The target was a cyclase from Nocardia, with this sequence: MTTIVHIDDTVRDYDTWKPAFDGLEQYFAEAGARNCRVARFTHNPNRVLVELDFGTVAEAEAFRDGLRKLIDLPATQILLVSHEVSILELVDDRRLTVRASS

The starting binder was a nanobody, numbered sequentially along its chain: EVQLVESGGGVVQPGGSLRLSCAASGFGLGLIFLYWYRQAAGIERELIASIIANGARIYVDSVKGRFTISRDNSENTMYLQMNSLRAEDTGLYYCTAERISGSPGSPSSEIYWGQGTLVTVSS

A model of the two together, with the target as the first chain:
Amino acid sequence: MTTIVHIDDTVRDYDTWKPAFDGLEQYFAEAGARNCRVARFTHNPNRVLVELDFGTVAEAEAFRDGLRKLIDLPATQILLVSHEVSILELVDDRRLTVRASS
Amino acid sequence: EVQLVESGGGVVQPGGSLRLSCAASGFGLGLIFLYWYRQAAGIERELIASIIANGARIYVDSVKGRFTISRDNSENTMYLQMNSLRAEDTGLYYCTAERISGSPGSPSSEIYWGQGTLVTVSS
């Protein structure tokens, strides 16, 4: 079972935000995050989506609750315009391939 | 025990430069955020710059391009290089550390303040 913490942030400046976000890698790992994916909107590059994978809903919920402390930090408040968090269950994850005809 | 000692404040003319120093020591385990705040007379302290454990540097818009935060780990000193100073930069500048510890699901924070160093920009 994979539980996803889905973070939808608008940041003031991506090039400032991304190195600061990268500095939290060990914090995420110690919280039980197994994977981290970061994407940005192609036509709004200061809007980012972060997904962190956890093994249980309990771990994901604990992370979300603790994340509020990080969001409230003065450094984080400089970086963010808005912050939204959702907890999702991964229900399907398929690798799609096209069989070669040539 | 975290200890923070600022220095380098003084009087400068508009357009001038100053370099503030903060001797910082005593960091234990945890996620460490280092900040510079300033306080003009009659106004609440405002955060102006931060440097975090991986060296990432964060600035408020009013100082971007003019101020540079840096850190010299061999001397345990954080710096704020202030260029192109303006009258509105006048104030008491504080070095601050915030340590986040405990489990990620129940983190706690402690904040430590230096005593401040005065910067006066006068024409």
């Amino acid at each position: 079972m994979t539980t996803i913490v889905h973070i939808d942030d608008t940041v003031r400046d991506y090039d400032t935000w991304k190195p600061a976000f990268d500095g939290l890698e060990q914090y995420f790992a110690e919280a039980g995050a197994r994977n981290c994916r970061v994407a940005r909107f192609t036509h709004n590059p200061n809007r980012v989506l972060v997904e962190l994978d956890f093994g249980t809903v309990a771990e994901a919920e604990a992370f979300r609750d603790g994340l509020r402390k990080l969001i409230d930090l003065p450094a984080t408040q400089i970086l963010l315009v808005s912050h939204e968090v959702s907890i999702l269950e991964l229900v399907d994850d398929r690798r799609l391939t096209v069989r070669a005809s040539s | 025990e975290v200890q923070l000692v600022e220095s380098g404040g003084g009087v400068v003319q508009p357009g001038g430069s100053l370099r503030l120093s903060c001797a910082a020591s005593g960091f234990g385990l945890g996620l460490i955020f280092l900040y510079w705040y300033r306080q003009a007379a009659g106004i609440e302290r405002e955060l102006i710059a931060s440097i975090i454990a991986n060296g990432a540097r964060i600035y408020v818009d009013s100082v971007k391009g003019r101020f540079t935060i840096s850190r010299d780990n061999s001397e345990n000193t954080m710096y704020l290089q202030m260029n192109s100073l303006r009258a509105e930069d006048t104030g008491l500048y504080y070095c601050t550390a915030e340590r986040i510890s405990g489990s990620p699901g129940s983190p706690s924070s402690e904040i430590y303040w230096g005593q401040g160093t005065l910067v006066t920009v006068s024409s």

All structures and binding effects here were computed, and it would take experiments to confirm them.

In the prediction, the first candidate, N54F, appeared to compromise binding. The binder's N54, in CDR2, had made a hydrogen bond to the backbone of target P19 and rested against G23. Phenylalanine has no side-chain group to make that bond, a plausible cause of the loss, though the variant could not be placed reliably on the target.

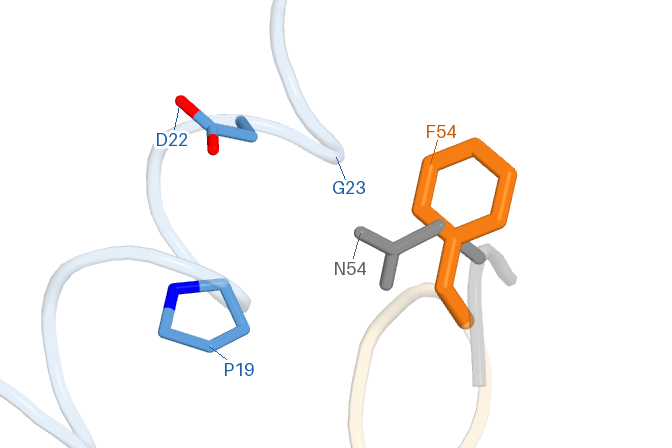
N54F, with the old side chain in gray, the new one in orange, and target P19, D22 and G23 in blue. Only one of the repeated predictions is pictured each time, with dashes for its possible hydrogen bonds; some don't hold up in repeat predictions, and the text doesn't count them.

My read on P104S was a probable loss in predicted affinity. This CDR3 proline had lain against target Y27 and A31. The serine variant gave no trustworthy structure, so I could only infer that the loop missed the ring's nonpolar surface, its stiffness, or both.

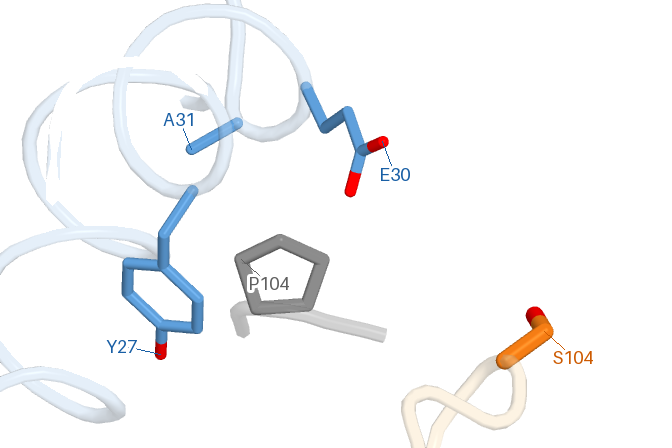
P104S, laid onto the earlier design's pose, with target Y27, E30 and A31.

Computed affinity after I100V was reduced. In CDR3, I100 had touched two target leucines, L70 and L73. Valine is one carbon shorter and may have reached them less well, but its placement was uncertain. The starting design remained the incumbent.

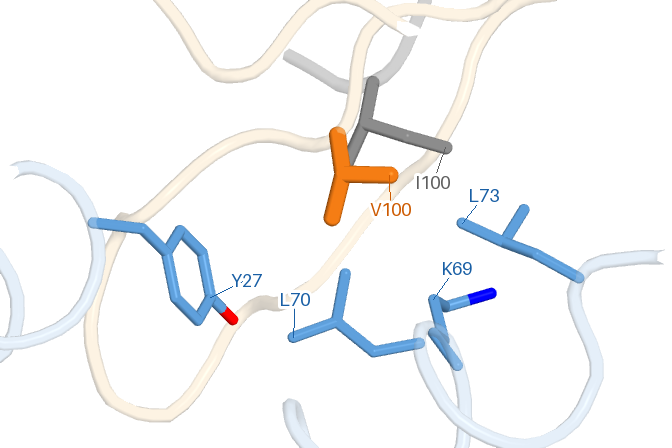
I100V beside target Y27, K69, L70 and L73.

Let's talk about A53P with G105T. The pair helped predicted binding and became the incumbent. Position 53, in CDR2, had no consistent contact with the target before or after. In CDR3, G105 had only grazed target A62, whereas threonine settled against both A31 and A62. The binder's P104 also picked up target E30, while its L31 let go of target L24. Filling space beside two small alanines seemed a reasonable explanation, but neither mutation was tried alone, so neither could claim the gain.

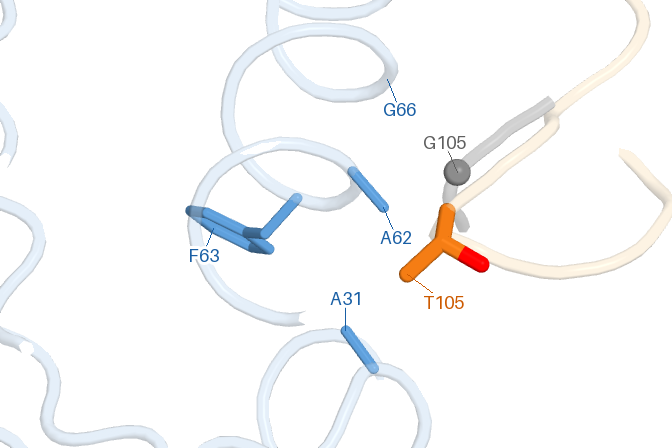
G105T among target A31, A62, F63 and G66.

Next to the incumbent, the P104Y candidate was predicted to bind far worse. The proline had by now been in contact with target Y27, E30 and A31, and no dependable complex emerged with tyrosine. Perhaps a large aromatic group on a looser backbone could not reproduce that compact fit.

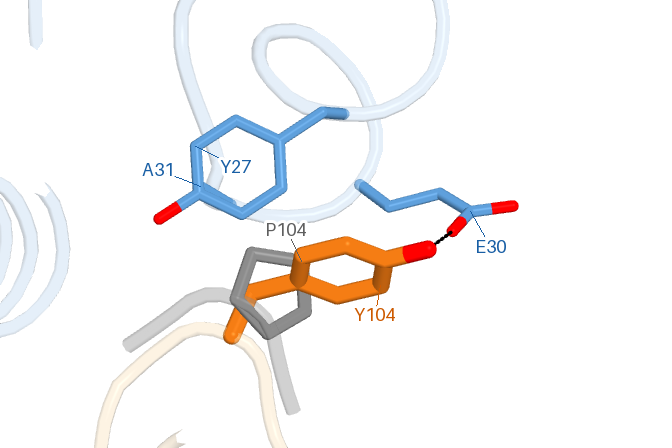
P104Y facing target Y27, E30 and A31.

Once A56Y was in the sequence, expected affinity was about the same. The CDR2 alanine had just brushed target A20, and tyrosine reached T16 and P19 instead. There was apparently room for a ring here, but its contacts brought no clear benefit, and the incumbent kept alanine.

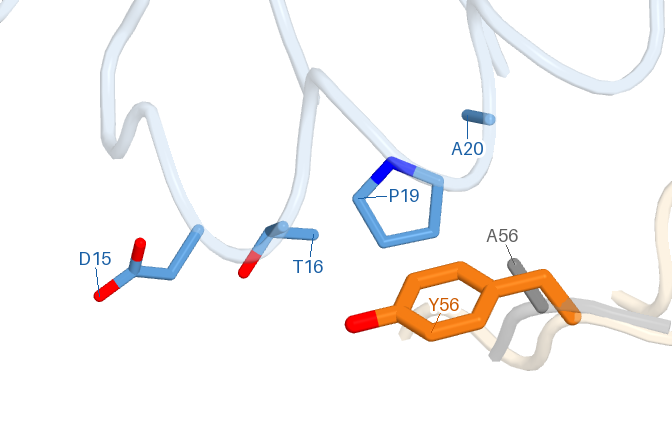
A56Y near target D15, T16, P19 and A20.

As modelled, S109M appeared to weaken binding. The CDR3 serine had leaned on target K69, and methionine kept that contact while adding L73. Elsewhere, the binder's F33 gained target A75, and the backbone of its P104 formed a hydrogen bond to target Y27. These added contacts did not explain the loss, and the mutation was dropped.

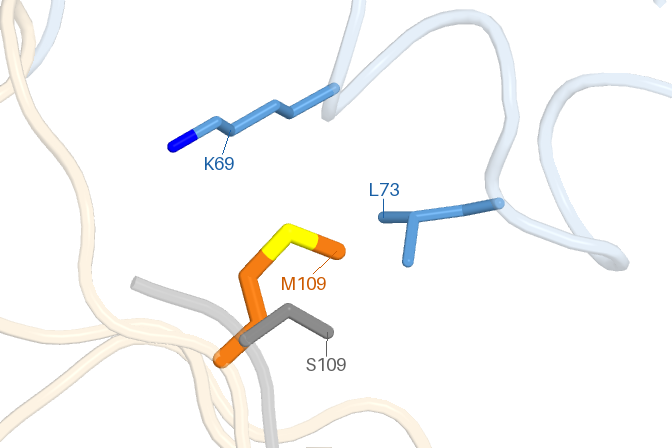
S109M alongside target K69 and L73.

I read F33Y as a probable gain in predicted affinity. In the incumbent, this CDR1 phenylalanine had rested on target L73, while tyrosine covered both L73 and A75. The mutation kept the aromatic ring and added a hydroxyl, which may have seated the ring better on this nonpolar patch. Y33 was carried forward.

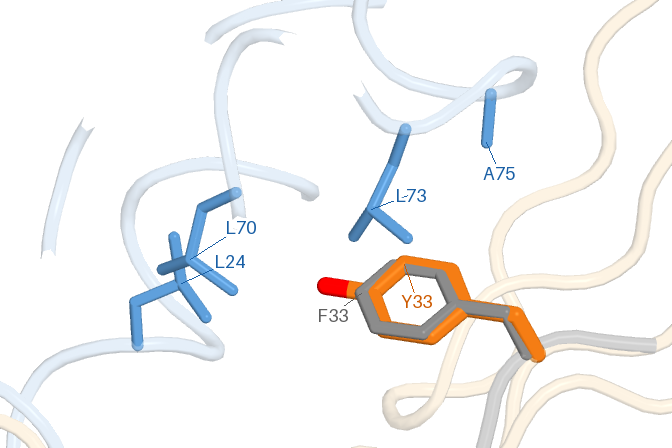
F33Y with target L24, L70, L73 and A75.

Modelled affinity after Y33T was sharply reduced. Threonine hardly reached target L73 and A75, where the tyrosine had sat, and the binder's S109 lost its contact with target K69. A short, branched side chain probably could not span the gap that the ring had filled.

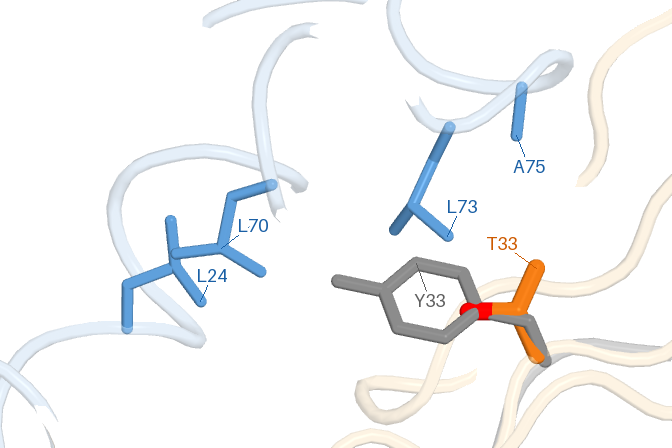
Y33T opposite target L24, L70, L73 and A75.

Let's turn to Y33W with P104K. Together they badly hurt predicted binding. Tryptophan kept target L73 but traded A75 for L70. Lysine stayed against target Y27 and E30, adding a backbone hydrogen bond to the first and a salt bridge to the second, but gave up A31. Meanwhile the binder's L31, I100 and S109 lost target Y27, L70 and K69, respectively. The new polar bonds apparently failed to repay the disturbed packing, although the blame could not be divided between the mutations.

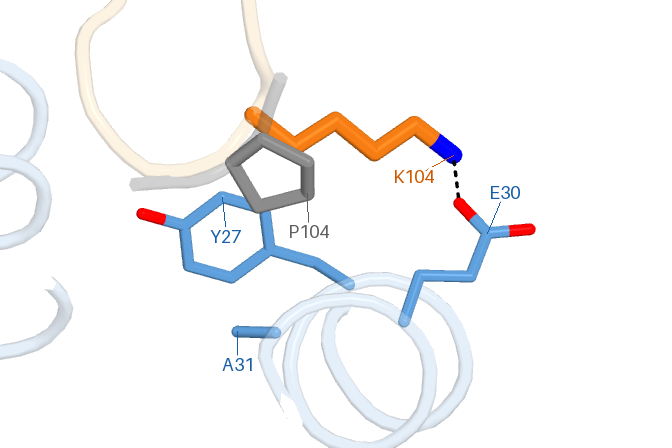
P104K beside target Y27, E30 and A31.

Compared with the incumbent, the P104D candidate bound far worse in the prediction. Aspartate touched target A31 and hydrogen-bonded to its backbone, but the proline's contacts with Y27 and E30 were gone. The binder's neighbouring T105 also slipped off target A31. A negative charge near the target's E30 may have added repulsion to the cost of removing proline.

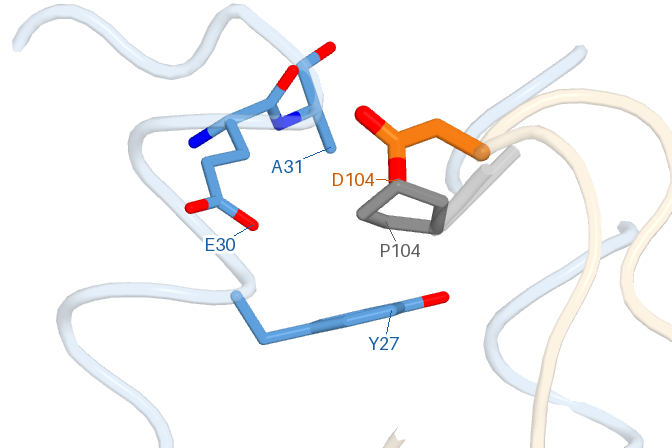
P104D near target Y27, E30 and A31.

With P104A in the sequence, expected affinity was lower. Alanine preserved the contacts with target Y27, E30 and A31, and even added a backbone hydrogen bond to Y27, so the contacts alone did not account for the result. Proline's ring restricts its own backbone, and I suspected that it helped hold CDR3 in a shape suited to the target.

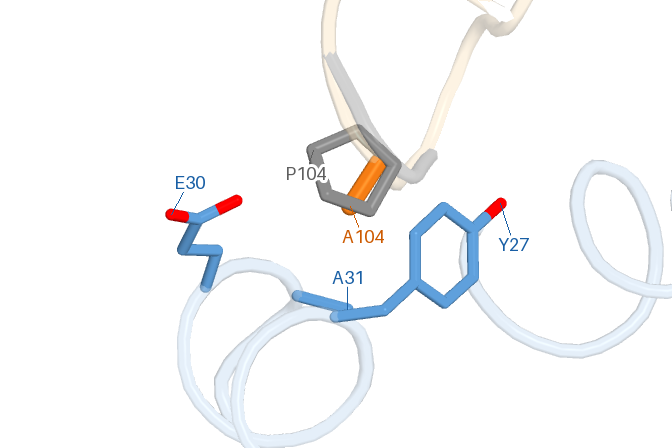
P104A with target Y27, E30 and A31.

By the calculation, Y33M appeared to compromise binding severely. Where tyrosine had covered target L73 and A75, methionine merely skimmed A75. The binder's I100 and S109 came away from target L70 and K69, although its P104 gained a backbone hydrogen bond to target Y27. Taken with the threonine result, this suggested that position 33 needed the broad, rigid face of a ring, which a flexible nonpolar chain could not supply.

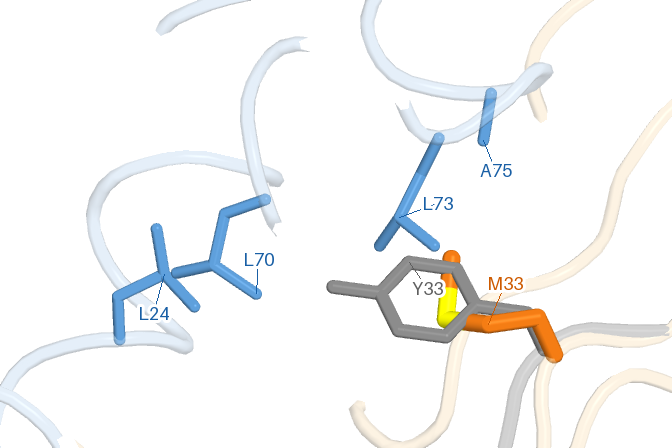
Y33M among target L24, L70, L73 and A75.

My read on P104D combined with T105L was a large loss in predicted affinity. In the incumbent, these CDR3 neighbours had together covered target Y27, E30, A31 and A62, but the candidate had no reliable bound arrangement to compare. Aspartate alone had already been very costly, so this said little about leucine.

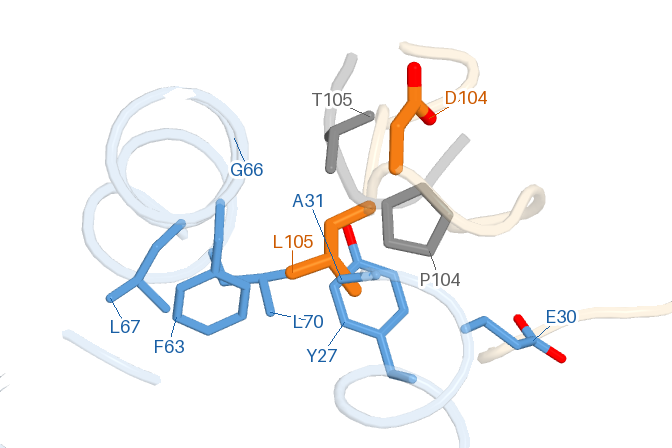
P104D and T105L, laid onto the earlier design's pose, with target residues including Y27, E30, A31 and F63.

Predicted affinity after I52T was improved. The CDR2 isoleucine had pressed against target A20, which the smaller, more polar threonine only just reached. Its neighbours, however, gained ground: the binder's S50 met target A75, and its A56 settled onto target P19 and A20. Trimming one side chain may have let the surrounding loop sit closer. This candidate became the incumbent.

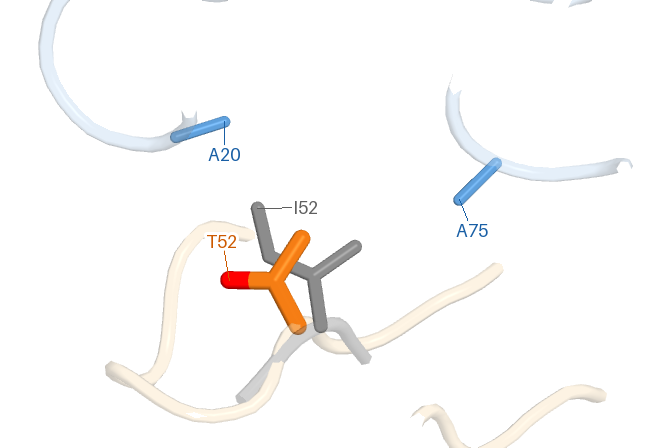
I52T beside target A20 and A75.

Let's consider I58Y with T105W. The combination greatly hurt computed binding. In CDR2, I58 had nestled against target A75, I78 and L79, while in CDR3, T105 had met target A31 and A62. Either larger ring might have crowded its site, but without a credible structure or separate mutations I could not tell which mattered.

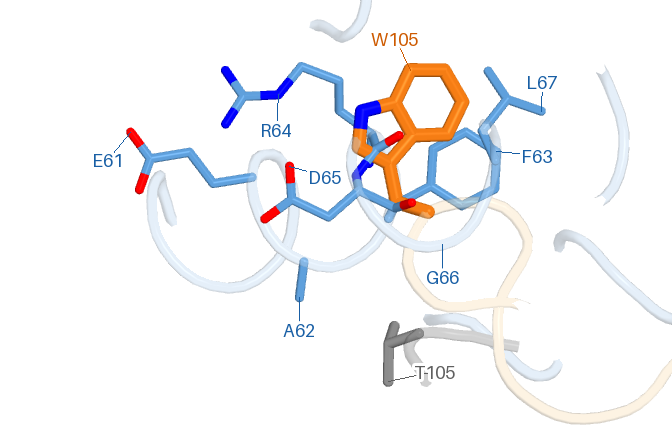
T105W, laid onto the earlier design's pose, with target residues including A62, F63, D65 and G66.

Set against the incumbent, the P104V candidate was modelled to bind worse. Valine kept target Y27 and A31, lost E30, and reached F63 and G66. Other CDR3 contacts shifted too: E98 formed a salt bridge and S109 a hydrogen bond with target K69, while T105 left target A31 and P107 left target G66. Even a nonpolar residue of similar size seemed to rearrange the loop, which fitted a shaping role for proline.

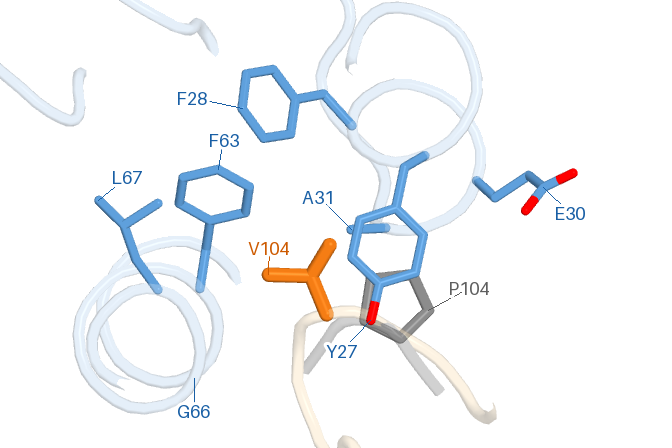
P104V among target residues including Y27, E30, A31, F63 and G66.

Once P104D was in the sequence again, this time alongside T52, expected affinity was much lower. Of the proline's target partners, Y27, E30 and A31, aspartate retained only A31. The binder's T105 and S109 also lost target A31 and K69, respectively. The change in CDR2 had evidently not made aspartate acceptable in CDR3.

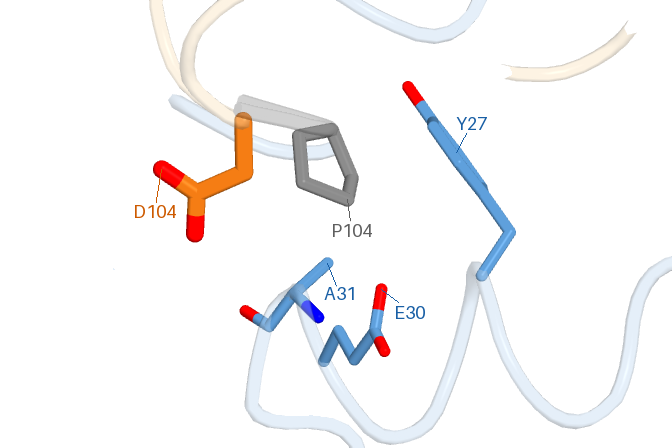
P104D opposite target Y27, E30 and A31.

According to the prediction, T52M appeared to impair binding. Threonine had scarcely touched target A20, whereas methionine lay against A20, A75 and L79. Yet the binder's S50 lost target A75 and its A56 lost target P19, both contacts that had arrived with threonine. As with isoleucine, bulk at position 52 seemed to hold the neighbours off the surface, and T52 stayed.

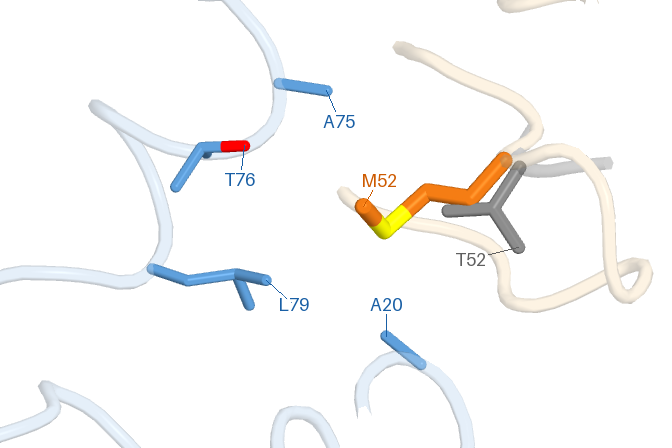
T52M with target A20, A75, T76 and L79.

The best design overall carried F33Y, I52T, A53P and G105T. It was predicted to bind far better than the starting nanobody, with a confidently modelled interface.

Its sequence was: EVQLVESGGGVVQPGGSLRLSCAASGFGLGLIYLYWYRQAAGIERELIASITPNGARIYVDSVKGRFTISRDNSENTMYLQMNSLRAEDTGLYYCTAERISGSPTSPSSEIYWGQGTLVTVSS

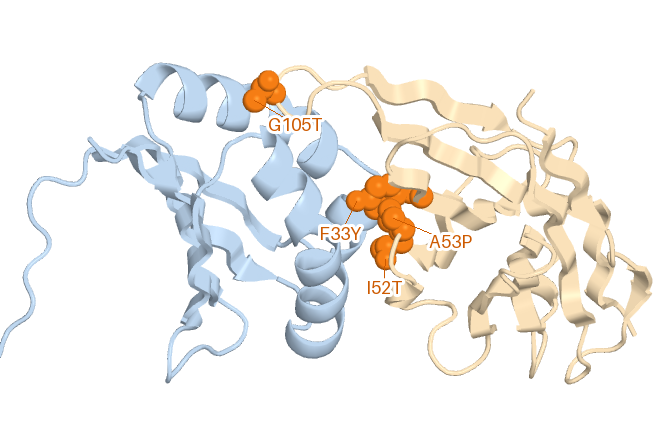
The whole final complex, with the target in pale blue, the binder in pale orange, and the side chains changed by F33Y, I52T, A53P and G105T as orange spheres.

So what did this target want from a binder? The predictions favored close, mostly nonpolar packing across its helices. Around target L73, P74, A75, I78 and L79, that came from the binder's Y33, Y35 and I58, supported by framework residues L47 and V60. Position 33 did best with an aromatic ring, tyrosine ahead of phenylalanine. Near target P19 and A20, the favored CDR2 had a small threonine at 52 and an asparagine at 54 to bond with the target backbone, while 56 accepted alanine or tyrosine.

In CDR3, the predictions favored isoleucine at 100 against target Y27, L70 and L73, and proline at 104 against target Y27, E30 and A31. Threonine at 105 was favored in company with proline at 53, and the binder's P107 and S109 lay against target K69. The things to avoid were replacing P104, especially with aspartate or tyrosine, removing the ring at 33, shortening I100, putting phenylalanine at 54, and placing methionine at 52 or 109, even where the new side chain touched more of the target.